# Nanobody variants against a Mesorhizobium Rap1a domain protein

The target is a Rap1a immunity protein domain-containing protein from an unclassified Mesorhizobium.

Target sequence: MRASFVSLLFIAMSIGGANADATRDAYEACLDAGFQKFKDLCEPADLVARTVAFECNPQLYDLIRSMPRFETTDKVTLAQKLDKEEEIIAHVLEYRLQHPCRIN

Starting nanobody, numbered sequentially along the chain: EVQLVESGGGVVQPGGSLRLSCAASGFIFAFYDMSWVRQAPGKGPEWVSSIKGSGGKILYADSVKGRFTISRDNSKNTLYLQMNSLRPEDTALYYCARDNLLGDPGTYDVSSQGTLVTVSS

Predicted structure:
Amino acid sequence: MRASFVSLLFIAMSIGGANADATRDAYEACLDAGFQKFKDLCEPADLVARTVAFECNPQLYDLIRSMPRFETTDKVTLAQKLDKEEEIIAHVLEYRLQHPCRIN
Amino acid sequence: EVQLVESGGGVVQPGGSLRLSCAASGFIFAFYDMSWVRQAPGKGPEWVSSIKGSGGKILYADSVKGRFTISRDNSKNTLYLQMNSLRPEDTALYYCARDNLLGDPGTYDVSSQGTLVTVSS
Repeated sequence: MRASFVSLLFIAMSIGGANADATRDAYEACLDAGFQKFKDLCEPADLVARTVAFECNPQLYDLIRSMPRFETTDKVTLAQKLDKEEEIIAHVLEYRLQHPCRIN
Repeated sequence: EVQLVESGGGVVQPGGSLRLSCAASGFIFAFYDMSWVRQAPGKGPEWVSSIKGSGGKILYADSVKGRFTISRDNSKNTLYLQMNSLRPEDTALYYCARDNLLGDPGTYDVSSQGTLVTVSS
């Protein structure tokens, strides 16, 4: 059986956030493109992640401006909430388990 | 299309174990916090456990702490829930959910259909 409350909440929030959905998708696409660009670079994973995050700051700020909470929460707090640096570090390290940097 | 598909439910005796899996597609799994939620017969949804996209932060409901283990394999786009020392009160429909990046904490924008876990003698 589907959880009706959870299903309705998801549907309503998705519909109500249509503009924010587009900016979220753009931010994620930018992060993925940055990861693909630097994934084989054998620099420290946190440096790679910081570089990817920095290149996508314009998309992050577009996302922040589109959020329902933008006018009630300061931009620094929202940027910290939405920052994906830790996730990118983990993603790089997971990739290196299957593609070791030391072979070249 | 964003999809979450769970599996691994079934019938088990008290004290037994089950492992649930949730396969994700249509989005960048590693960038999202994920949760397990359950709904017992005649009750509302109850949050069970959450894990950060990186895997770096894990939270459990007090009722399952020490018995359940959430994990994720971002290379396989899969979320797991290992359930040990199962009790009759763990009987519920279990589903996985993607944290709503755009909403308040504890809200979800995608969920799976759910898999039934029945713990009985």

None of these binders has been made or assayed; all structures and outcomes are computed.

## 1. D104P

Binder D104, in CDR3, forms a salt bridge with target R69. With proline here, the design ranks higher and becomes the reference. The pose shifts and P104 rests against target F70. Proline may help by stiffening the loop or by removing a charge.

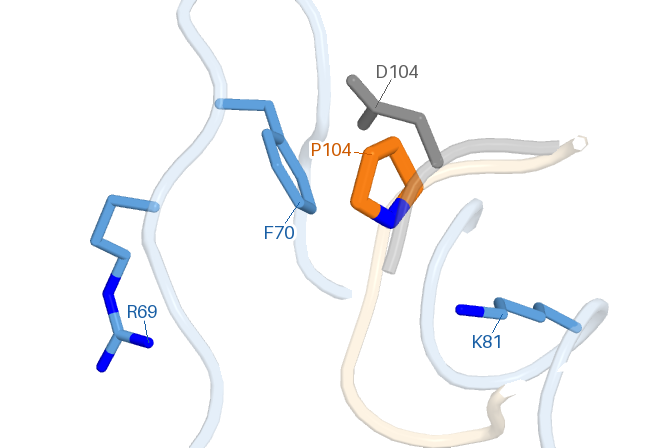
D104P near target R69, F70 and K81, with the old side chain gray, the new one orange and target residues blue. Only one of the repeated predictions is pictured each time, with dashes for its possible hydrogen bonds; a bond that most other predictions lack is treated as absent in the text.

## 2. S54N

In CDR2, S54 hydrogen-bonds to target E86 and lies against both E86 and E87. Asparagine is predicted to diminish binding sharply. No reliable pose emerges, perhaps because the larger amide cannot fit where the hydroxyl does.

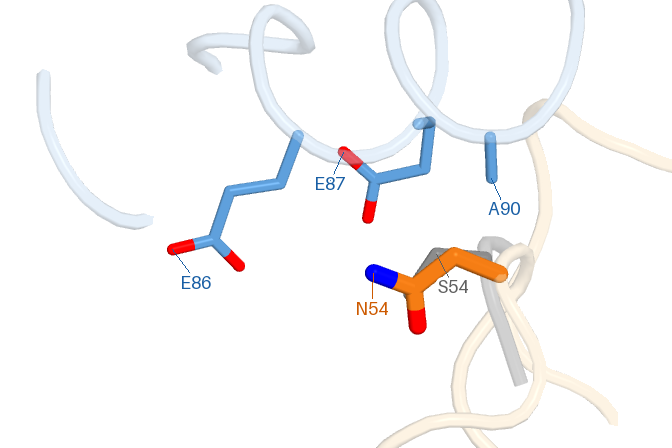
S54N with target E86, E87 and A90.

## 3. I28V

I28 in CDR1 touches target E28 and D32, and its backbone hydrogen-bonds to that glutamate. Valine outperforms it in silico and is carried forward. V28 makes the same contacts, so they do not explain the gain.

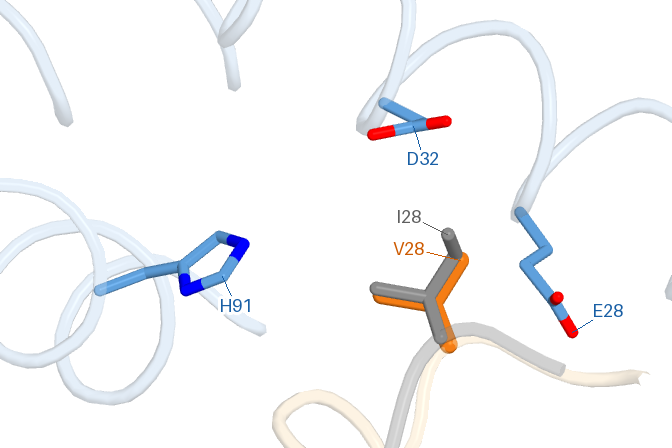
I28V beside target E28, D32 and H91.

## 4. Y108V

Y108, late in CDR3, only grazes target F10. Predicted affinity decreases steeply with valine, and the nanobody cannot be placed with confidence. So slight a contact hardly accounts for this; the ring may instead support the loop's own fold.

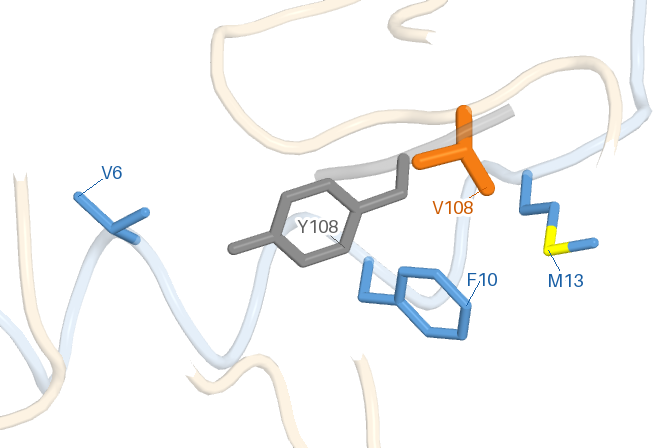
Y108V with target V6, F10 and M13.

## 5. Y32Q

Binder Y32 in CDR1 leans on target E28 and hydrogen-bonds to it. The glutamine design ranks far lower and has no dependable pose. Glutamine can also donate a hydrogen bond, but probably lacks the reach and rigid surface needed here.

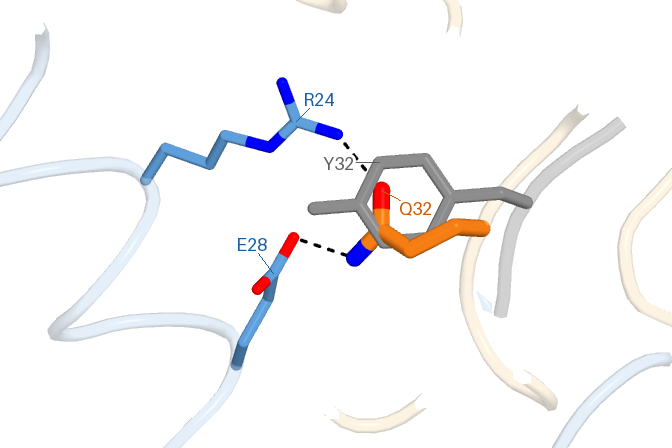
Y32Q near target R24 and E28.

## 6. P104D

In the current reference, P104 has no consistent target partner. Restoring aspartate lowers the ranking, so proline stays. The pose moves, and D104 finds no lasting contact either, which suggests an effect of loop shape or charge more than of any particular pairing.

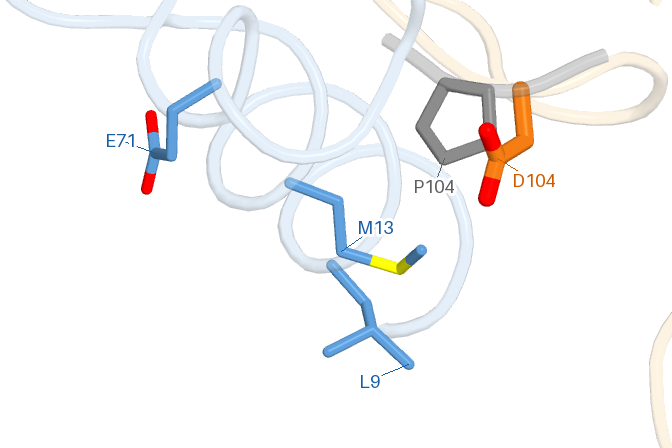
P104D with target L9, M13 and E71.

## 7. A30I

A30 in CDR1 sits against target H91. Isoleucine is predicted to boost binding, and this design becomes the reference. I30 keeps that contact and also reaches target E87 and A90. As the pose adjusts, target E87 gains packing from binder F31 and a backbone hydrogen bond with binder S54. The larger side chain probably fills space along the helix that alanine leaves empty.

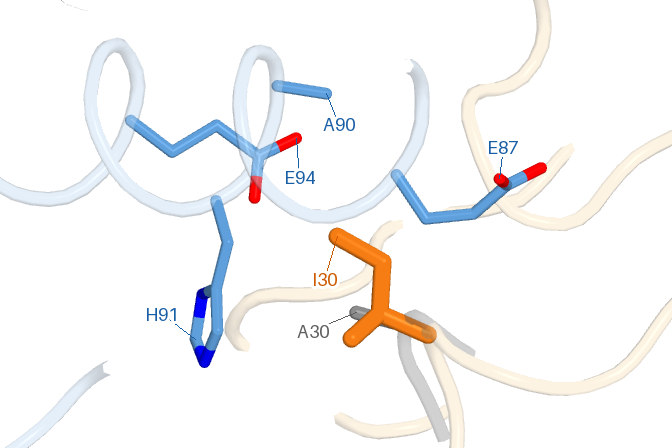
A30I alongside target E87, A90, H91 and E94.

## 8. G103I

G103 in CDR3 makes a backbone hydrogen bond to target K81. With isoleucine, the design underperforms badly in silico. I103 merely brushes target M67 in a shifted pose. Binder G53 gains a backbone bond to target E87, but binder N100 loses its own to K81, and binder F31 leaves target E87 and I88. The loop likely needs glycine's small size or flexibility.

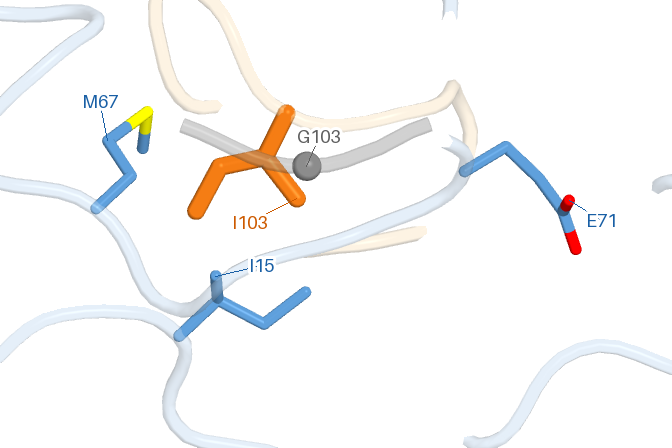
G103I with target I15, M67 and E71.

## 9. F31H

F31 in CDR1 nestles among target L31, D32, E87 and I88, with a backbone hydrogen bond to K84. Histidine brings a large decrease in predicted affinity and leaves the pose uncertain. Its smaller, more polar ring is probably a poor match for the carbon surfaces of these side chains.

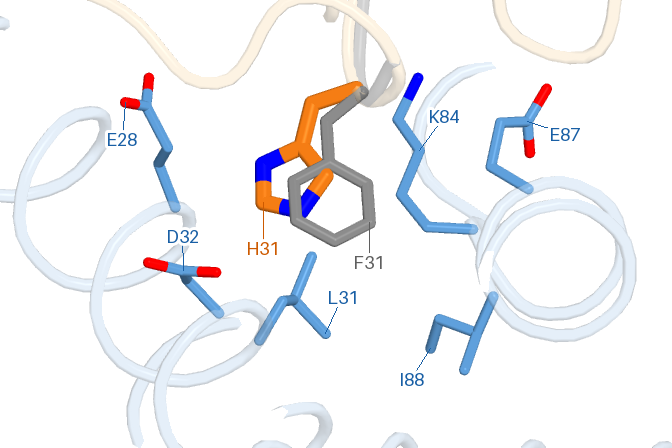
F31H laid onto the earlier design's pose, with target E28, L31, D32, K84, E87 and I88.

## 10. N100Q

N100 in CDR3 has a backbone hydrogen bond to target K81. Lengthened to glutamine, it gives a design that ranks far lower. Q100 lies against target R24, and the interface rearranges: binder F31 meets target H91, binder D33 pairs with target K84, and binder L101 makes a backbone bond to R24. Meanwhile, binder V28 loses its hold on target E28 and D32. One extra methylene seems enough to push the nanobody into a less favorable position.

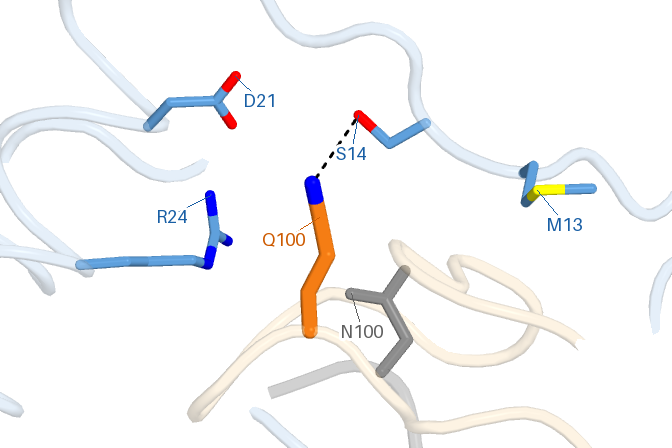
N100Q with target M13, S14, D21 and R24.

## 11. P104D

Aspartate returns, now in the reference containing I30, where P104 just skims target K81. This time the design ranks far lower. D104 has no stable partner, and the shifted pose costs target E87 its packing with binder K52 and its backbone bond with binder S54. Position 104 thus appears to influence how even CDR2 sits.

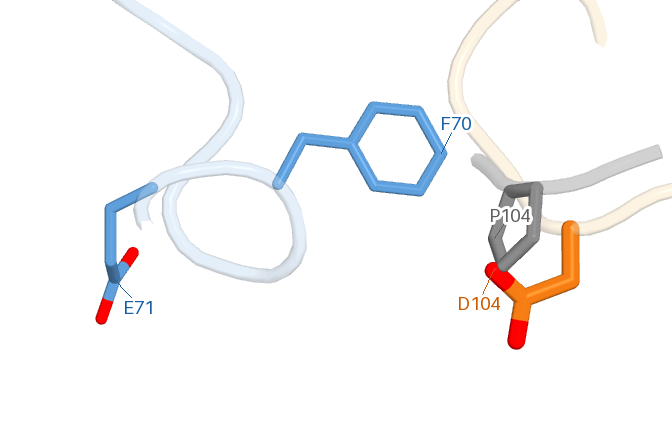
P104D near target F70 and E71.

## 12. F31Q

Glutamine replaces the CDR1 ring that contacts target L31, D32, E87 and I88. The substitution is predicted to diminish binding greatly, and no convincing pose results. Together with the histidine design, this suggests that the site needs a large nonpolar side chain.

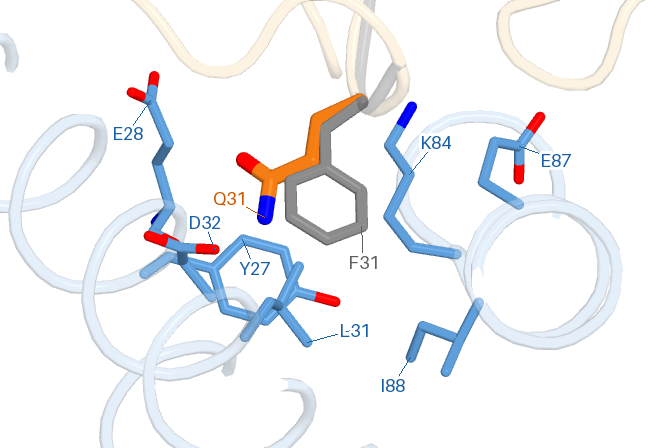
F31Q laid onto the earlier design's pose, with target Y27, E28, L31, D32, K84, E87 and I88.

## 13. L102R

L102 in CDR3 rests on target A20, R24 and L63. Predicted affinity is essentially unchanged with arginine, and the reference keeps leucine. In a shifted pose, R102 retains those partners, adds target M67 and hydrogen-bonds to the backbone of target A20 and S66. Its aliphatic stem probably stands in for leucine, while the cost of a positive charge near R24 may cancel the new bonds.

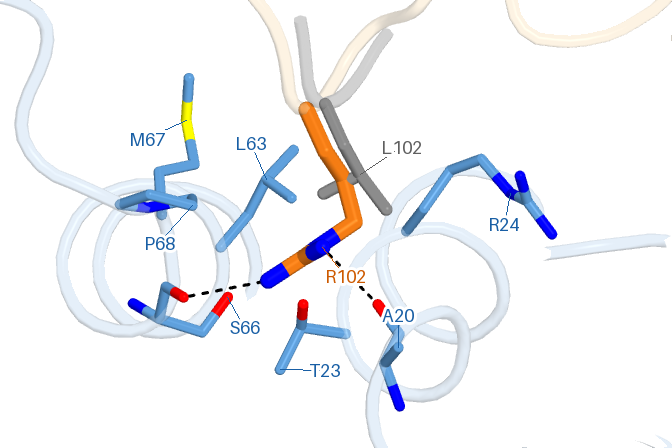
L102R among target A20, T23, R24, L63, S66, M67 and P68.

## 14. G53N

G53 in CDR2 makes only glancing contact with target E87. Asparagine underperforms by a wide margin in silico, with no well-defined pose. The contact explains little, but this turn may have no room for a side chain or may need backbone angles that favor glycine.

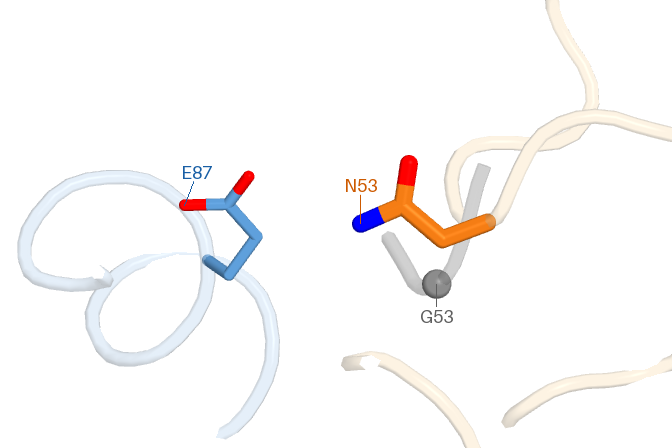
G53N beside target E87.

## 15. D109W

Near the end of CDR3, D109 forms a salt bridge with target R24. Tryptophan sends the design far down the ranking, and its placement becomes unreliable. Both the lost charge pair and the added bulk could contribute.

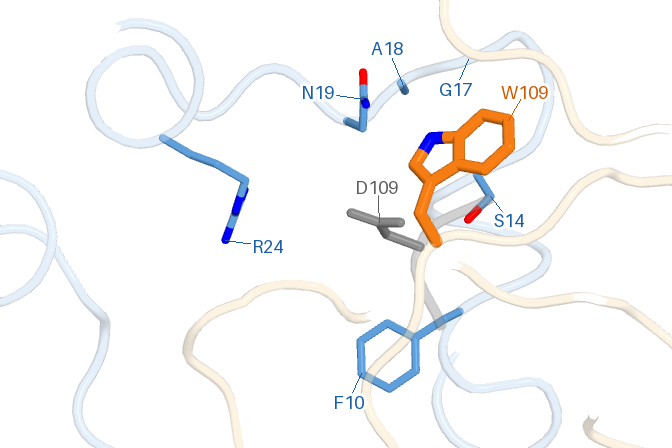
D109W with target F10, S14, G17, A18, N19 and R24.

## 16. G103D

Aspartate replaces the CDR3 glycine whose backbone bonds to target K81. Predicted affinity decreases sharply. D103 does pack against K81 and form a salt bridge with it, and binder L102 reaches target M67. Yet the pose shifts with the same losses seen for G103I: binder F31 parts from target E87 and I88, and binder N100 loses its bond to K81. Such similar damage from unlike side chains points to the loss of glycine itself.

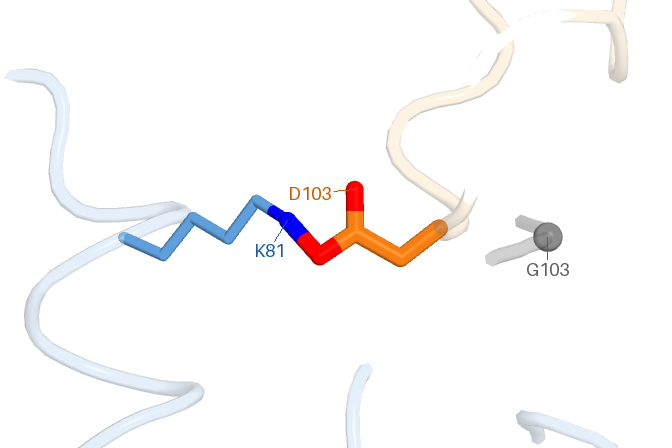
G103D with target K81, the old binder laid onto the new pose.

## The best design and what the target favors

The best design carries I28V, A30I and D104P. It ranks far higher than the start, and its interface is confidently predicted.

Its sequence is: EVQLVESGGGVVQPGGSLRLSCAASGFVFIFYDMSWVRQAPGKGPEWVSSIKGSGGKILYADSVKGRFTISRDNSKNTLYLQMNSLRPEDTALYYCARDNLLGPPGTYDVSSQGTLVTVSS

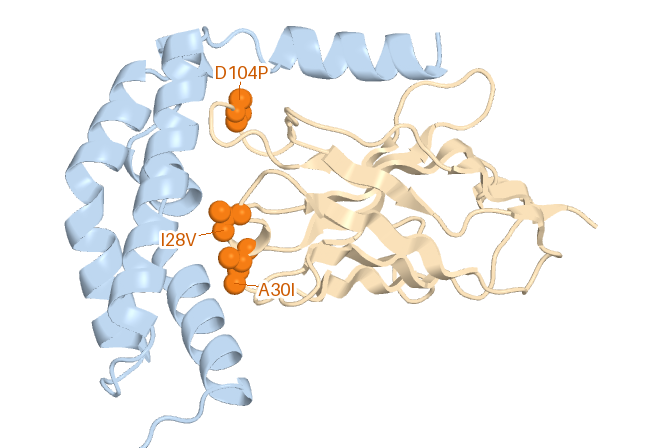
The whole final complex, with the target pale blue, the binder pale orange and side chains that differ from the start as orange spheres.

In CDR1, the predictions favor nonpolar side chains sized to fit the target's helices: valine at 28 against target E28 and D32, isoleucine at 30 against target E87, A90 and H91, and phenylalanine at 31 spanning target L31 and I88. Binder Y32 adds a ring and a hydrogen bond to target E28.

In CDR2, the target's acidic E86 and E87 are met by a positive K52 and a small, hydrogen-bonding S54, with glycine preferred between them. K52 is never varied, so its role rests on modelled contacts alone.

In CDR3, binder D99 and D109 pair with target K81 and R24 respectively, while binder N100 and G103 hold K81 through backbone bonds. Binder L101 and L102 pack around target R24, and arginine is tolerated at 102. Proline is favored over aspartate at 104, and tyrosine over valine at 108, although neither makes much contact.

The predictions argue against polar replacements for binder F31, trading Y32 for glutamine or D109 for tryptophan, and enlarging G53, S54, N100 or G103. They favor keeping all three loops seated together over gaining a salt bridge that displaces existing contacts.